The target is an HTH arsR-type domain-containing protein from Nitrososphaerota.

Target sequence: MEYQGQSKLRADSRTKSVADKTKRKLLKRITNSPGIRYRELLRATGFSNGVMAYHLKKLENSKRIKVSRSHRRSTRFYPLSIAARELRVIEFIRRRTARQIVRFLLQDDSRTFKDIVQFTKKVRSTVSWHLSRLREGGIISVGVGRNQTYRLKNRDLVIKVMKKINS

Starting binder sequence: MEIEELRRARDASREERREIFRMAKKYLKKFLKQHGITLSPEEFERLLRRAYLELLDDYPDDGDGDDDDYR

Every structure here, and every verdict on whether a change raises, lowers or preserves binding, comes from computation rather than measurement.

The first trial is L47->I, in the binder's third helix, where the leucine rests against target V123. The replacement is predicted to render the binder more potent, and it enters the working design. The isoleucine only grazes V123. Farther along the binder, D61 gains a salt bridge to target R95, while G65, D66 and D67 give up contacts with target R37, R39 and Y38. These shifts do not readily explain the gain.

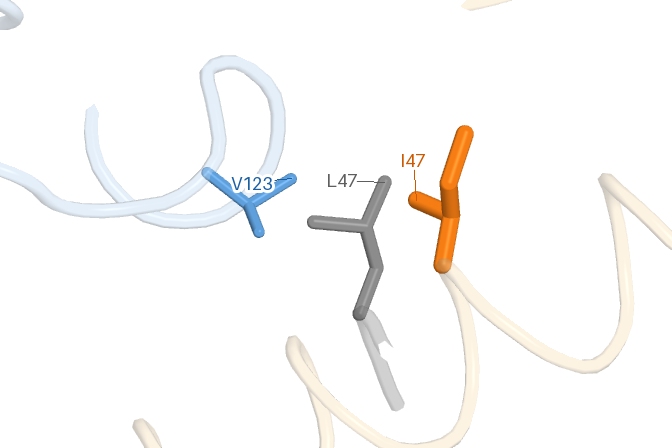
L47->I beside target V123, with the old side chain in gray, the new one in orange and the target's residues in blue. Throughout, dashed lines are the polar contacts of just the one model drawn; the text follows the consensus of the predictions, so the two can differ.

The next trial is E19->Q/E54->F. Binder E19, in the second helix, has no lasting contact. E54, in the third, lies against target K122, V123 and T126, and hydrogen-bonds to the V123 backbone and to T126. The predicted effect on binding is strongly unfavorable, and the pair is dropped. No reliable bound arrangement emerges. Phenylalanine cannot make the glutamate's hydrogen bonds, which is a plausible cause, although E19->Q may contribute.

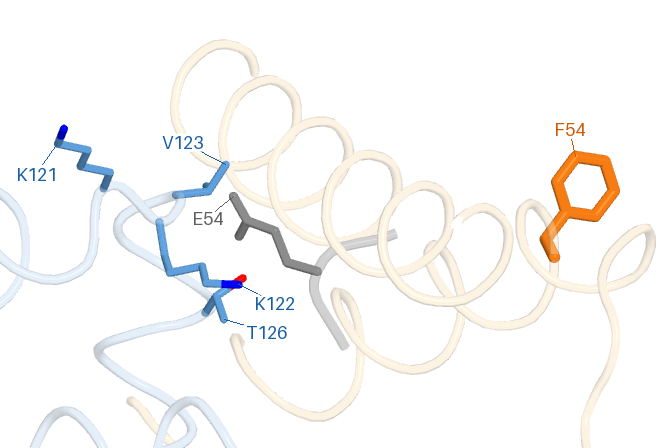
E54->F with target K121, K122, V123 and T126, the variant superimposed on the earlier design's pose.

F31->L changes a ring in the second helix that sits against target F113, R124, S125 and S128. This replacement is expected to weaken the complex, so phenylalanine stays. Leucine reaches only R124 and S125. Binder Y59 picks up target W129, but the salt bridges from binder E16 and D61 to target R43 and R95 disappear. The smaller side chain probably covers too little of this surface.

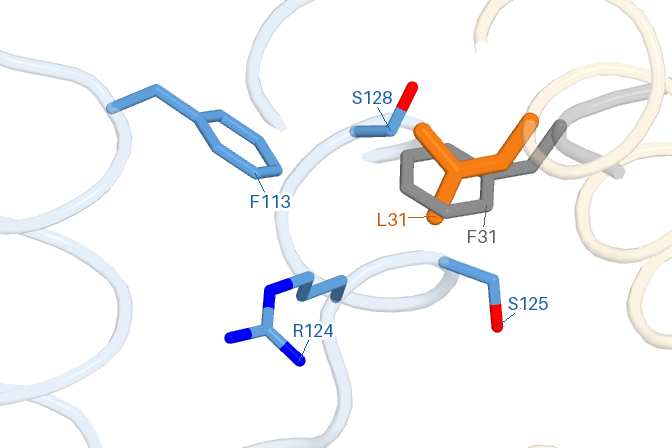
F31->L with target F113, R124, S125 and S128.

In E16->D/R50->P, the glutamate is a second-helix residue paired with target R43. The arginine, in the third helix, touches target V123 and hydrogen-bonds to the backbone of target K121. So edited, the binder is predicted to bind far less strongly, and neither replacement is kept. The model finds no convincing placement for it. Proline lacks the amide hydrogen that a helix needs, and aspartate has less reach than glutamate, so either could be responsible.

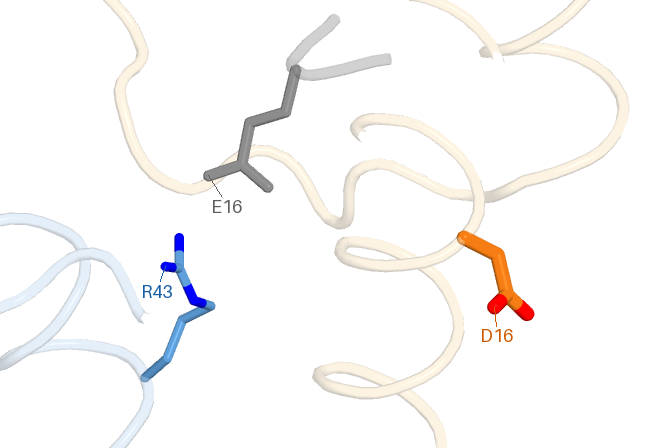
E16->D near target R43, the variant superimposed on the earlier design's pose.

D66->E lengthens a residue in the binder's acidic tail that only brushes target R73. The predicted outcome is essentially no change in affinity, and the working design stands. The glutamate does form a salt bridge with R73. An exposed ion pair on a flexible loop may repay little more than it costs in lost water and mobility.

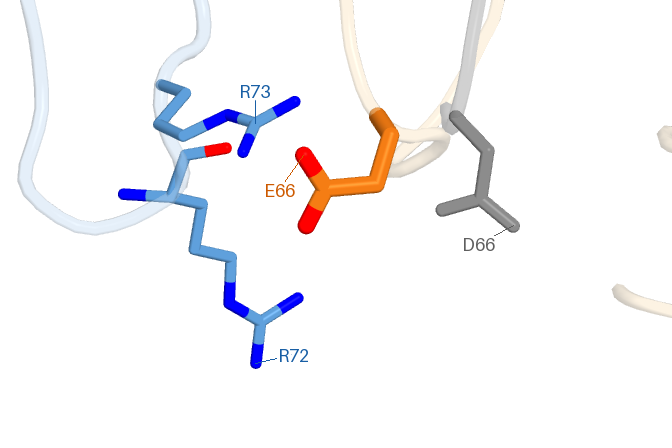
D66->E with target R72 and R73.

D58->A/R71->Q alters the end of the third helix and the binder's last residue. D58 lies against target R95 and T97, and hydrogen-bonds to T97, including its backbone, and to H130. R71 makes a backbone hydrogen bond with target R69. Computed binding shows a large decrease, and the pair is set aside. Alanine retains only the R95 contact, whereas the glutamine keeps the R69 bond and adds one to target K57. Loss of the aspartate's hydrogen bonds is the likelier cause, though the trial does not isolate it.

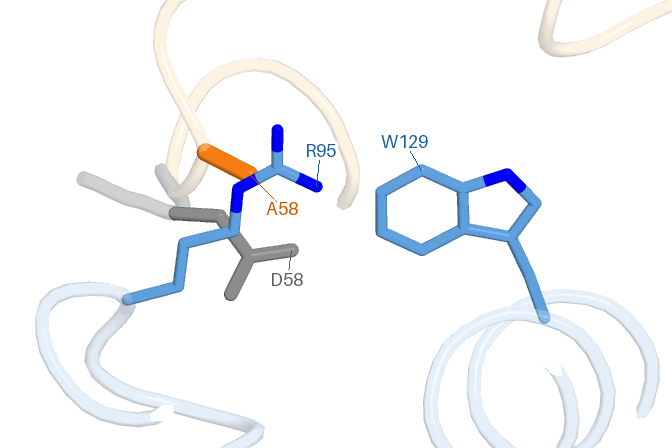
D58->A with target R95 and W129, the old binder superimposed on the new pose.

A51->R concerns a third-helix alanine in glancing contact with target V123, S125 and T126. It renders the binder much less potent in the prediction and is not adopted. No dependable complex is obtained. The alanine's light contacts probably conceal a tight space, where arginine would crowd the target and bring positive charge to an already basic surface.

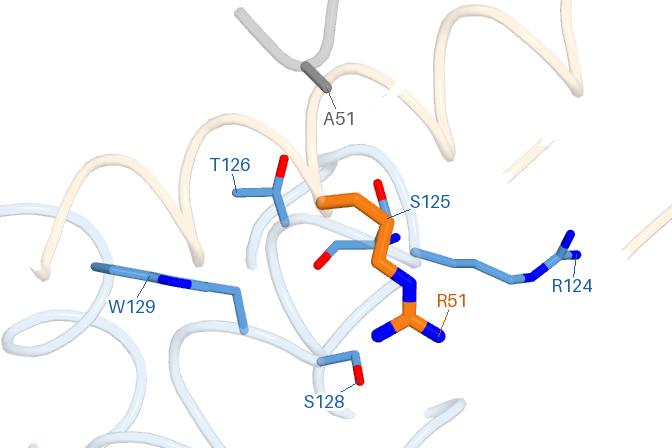
A51->R with target R124, S125, T126, S128 and W129, the variant superimposed on the earlier design's pose.

E54->D/D66->N shortens the acid that meets target K122, V123 and T126, and neutralizes the tail residue near target R73. The computed effect on binding is favorable, and both replacements join L47->I in the working design. D54 preserves the hydrogen bonds to the V123 backbone and T126, though it no longer packs against V123. N66 just skims target R37, R39 and R73. Binder D57 gains a salt bridge to target K122, binder E16 and P60 settle against target R43 and E40 respectively, and binder R50 loses its bond to target K121. A shorter acid may hold the same hydrogen bonds with less flexibility to surrender, but the credit belongs to the pair.

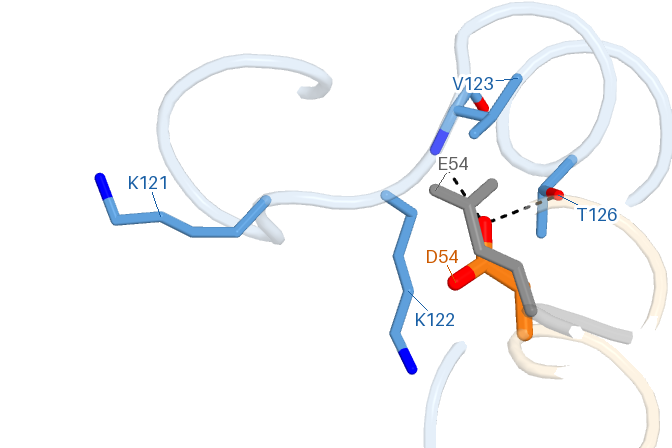
E54->D with target K121, K122, V123 and T126.

In A12->G/R50->L, the alanine is a loop residue that grazes target R43, and the arginine now simply leans on target V123. The pair is expected to weaken the complex greatly and is discarded. G12 has no persistent contact, L50 still meets V123, and binder D61 comes away from target R94. Such small changes do not account for so large a loss. Glycine may loosen the loop, or leucine may suit an exposed position poorly.

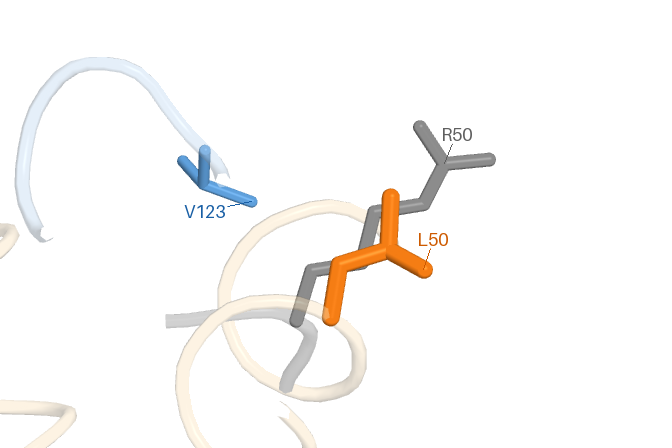
R50->L beside target V123.

E5->M/A51->G combines a first-helix glutamate that stays clear of the target with the alanine facing target V123, S125 and T126. With these replacements the binder is predicted to bind less strongly, so the working design is unchanged. M5 likewise makes no stable contact. G51 loses the light touch on S125, and binder D61 no longer rests on target R95. Glycine removes a methyl group and tends to destabilize helices. Taken with A51->R, this suggests that alanine is about the size the site accepts, although E5->M cannot be excluded as a cause.

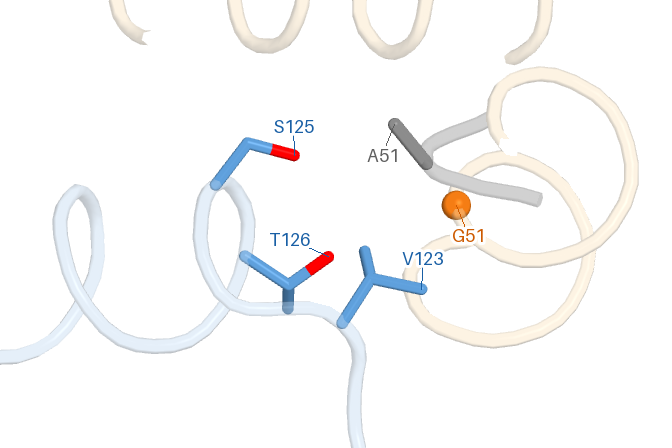
A51->G with target V123, S125 and T126.

E16->Q/D58->H removes two negative charges. Binder E16 lies against target R43 and forms a salt bridge with it, while D58 touches target R95 and hydrogen-bonds to the backbone of R96 and T97, as well as to T97 and H130. The predicted outcome is a loss of affinity, and both acids stay. Q16 still touches R43 and H58 touches R95 and H130, but the salt bridge and hydrogen bonds are gone. Binder E5 and R8 gain contacts along target G46 to S48, while binder P60 and D61 lose theirs with target E40 and R94. As with D58->A, mere contact seems a poor substitute for a carboxylate's bonds.

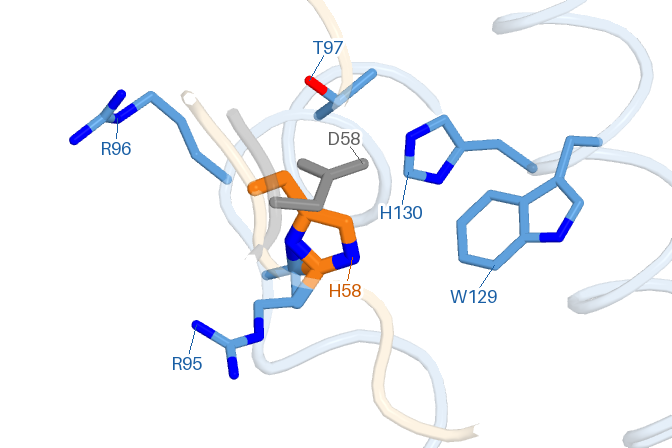
D58->H with target R95, R96, T97, W129 and H130.

Y27->V/F31->Y changes neighboring turns of the second helix. Binder Y27 packs against target W129 and hydrogen-bonds to it, and F31 at this stage covers target R124, S125 and S128. Predicted binding increases, and both replacements pass into the working design. V27 gives up the hydrogen bond but touches both S125 and W129. Y31 covers the same residues as the phenylalanine, and binder D61 loses its packing against target R94. The compact valine may let the helices fit more closely while position 31 keeps the ring that leucine lacked, but the two effects are not separated.

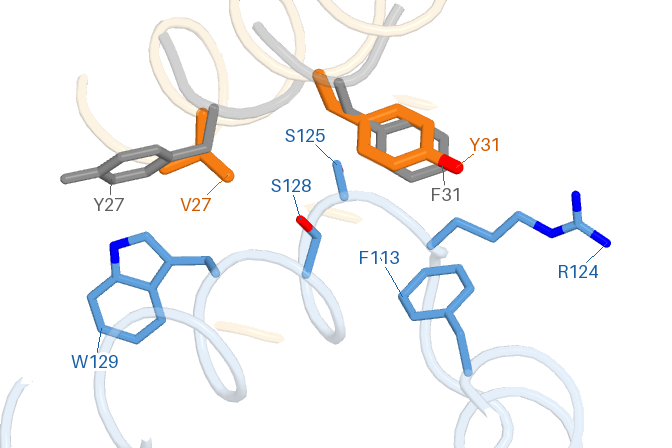
Y27->V/F31->Y with target F113, R124, S125, S128 and W129.

E19->A/M23->W also lies in the second helix, where E19 now forms a salt bridge with target R39 and M23 rests on target W129. The pair is predicted to render the binder neither more nor less potent, and it is not carried forward. A19 makes no lasting contact. W23 meets W129, but binder L55 loses its own contact there. The larger ring may only exchange one hydrophobic contact for another, and the salt bridge may be dispensable, unless opposing effects cancel.

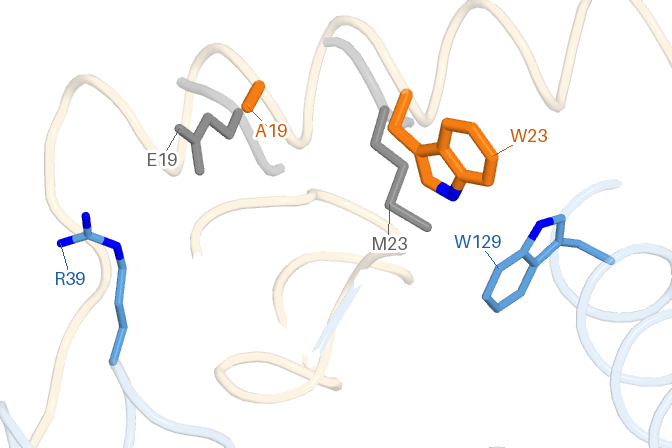
E19->A/M23->W with target R39 and W129.

D61->E/D64->E lengthens two acids in the tail. Binder D61 makes a backbone hydrogen bond with target R94 and sits near the like charge of target E40, while D64 pairs with target R95. The modelled effect on binding is about null, and the aspartates remain. E61 only skirts E40, R94 and R95, and E64 has no regular partner. These particular loop contacts appear to contribute little on balance.

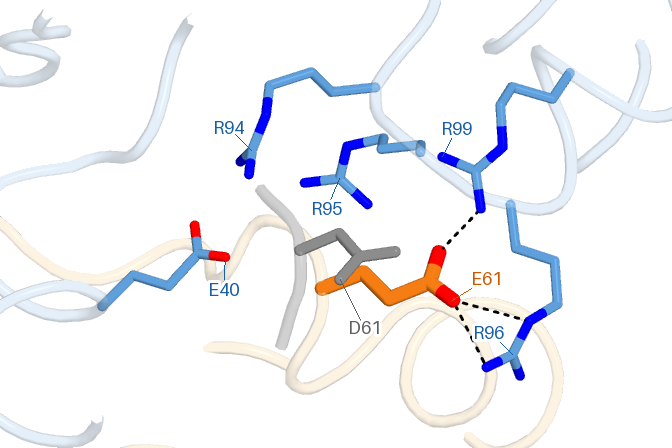
D61->E with target E40, R94, R95, R96 and R99.

In D54->I/R71->Q, the aspartate lies against target K122 and T126 and hydrogen-bonds to the V123 backbone and T126. The terminal arginine makes backbone hydrogen bonds with target K57 and R69. The pair is expected to weaken the complex severely and is rejected. No trustworthy binding mode is found. Like phenylalanine earlier, isoleucine cannot supply the hydrogen bonds that both acids make at position 54. However, R71->Q has now appeared in two large losses and never alone, so it remains a suspect.

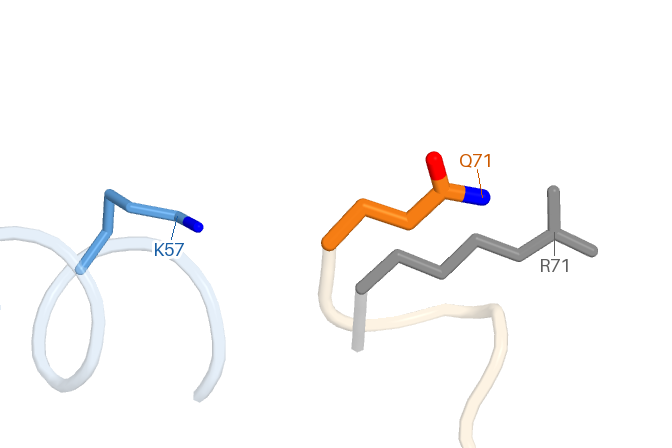
R71->Q near target K57, the variant superimposed on the earlier design's pose.

D61->E/D67->N again changes the binder aspartate beside target E40 and R94. It also changes D67, which forms a salt bridge with target R37, rests on Y38 and hydrogen-bonds to the T75 backbone. The edited binder is predicted to bind about as strongly as before, and the working design is retained. E61 now pairs with target R76 and lies against R95. N67 merely brushes target R73, and binder G63 and G65 lose their backbone bonds to target R37. With so many arginines nearby, the tail can probably trade one partner for another.

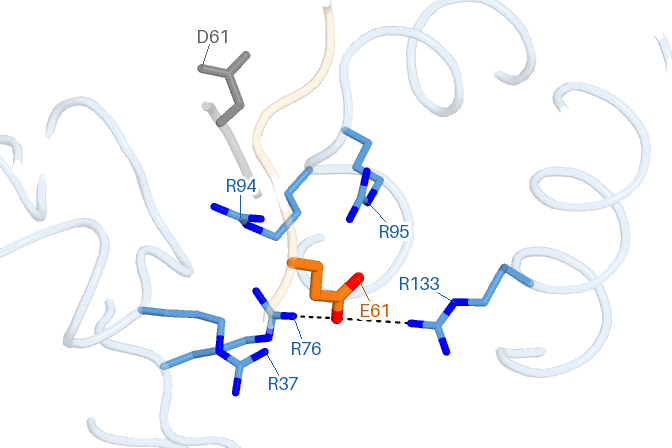
D61->E with target R37, R76, R94, R95 and R133, the old binder superimposed on the new pose.

The best design overall carries Y27->V/F31->Y/L47->I/E54->D/D66->N. It is predicted to bind far better than the starting binder, and its interface is modelled with confidence.

Final binder sequence: MEIEELRRARDASREERREIFRMAKKVLKKYLKQHGITLSPEEFERILRRAYLDLLDDYPDDGDGNDDDYR

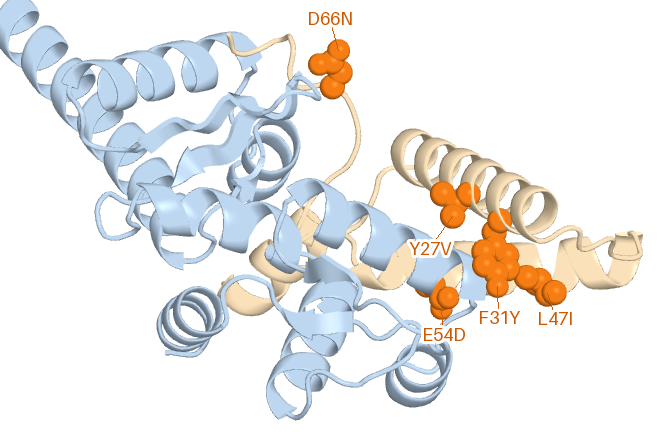
The whole final complex, with the target in pale blue, the binder in pale orange and the side chains that differ from the start as orange spheres.

The predictions favor a binder that meets this basic target with well-placed carboxylates. Aspartate at binder position 54 hydrogen-bonds to target V123 and T126, and aspartate at 58 to target R96, T97 and H130. Every variant lacking an acid at either position fares worse, though each carries a second replacement. Glutamate at 16, opposite target R43, and arginine at 50 are worth retaining on similarly paired evidence.

Beside these polar anchors, the predictions favor isoleucine at binder position 47, a small alanine at 51, and an aromatic ring at 31 over target R124, S125 and S128, best as tyrosine together with valine at 27. Binder M23, V27 and L55 supply hydrophobic cover for target W129. The acidic tail tolerates the conservative changes tried at 61, 64, 66 and 67, and an added salt bridge there need not improve predicted affinity. Binder Y70 lies against target Y38, A53, L56, K57, T75 and F77 and hydrogen-bonds to E60, but its importance is untested. The changes to avoid are hydrophobic side chains at 54, loss of the carboxylate at 58, arginine at 51 and leucine at 31, with caution also about glycine at 12 or 51, proline or leucine at 50, and glutamine at 71.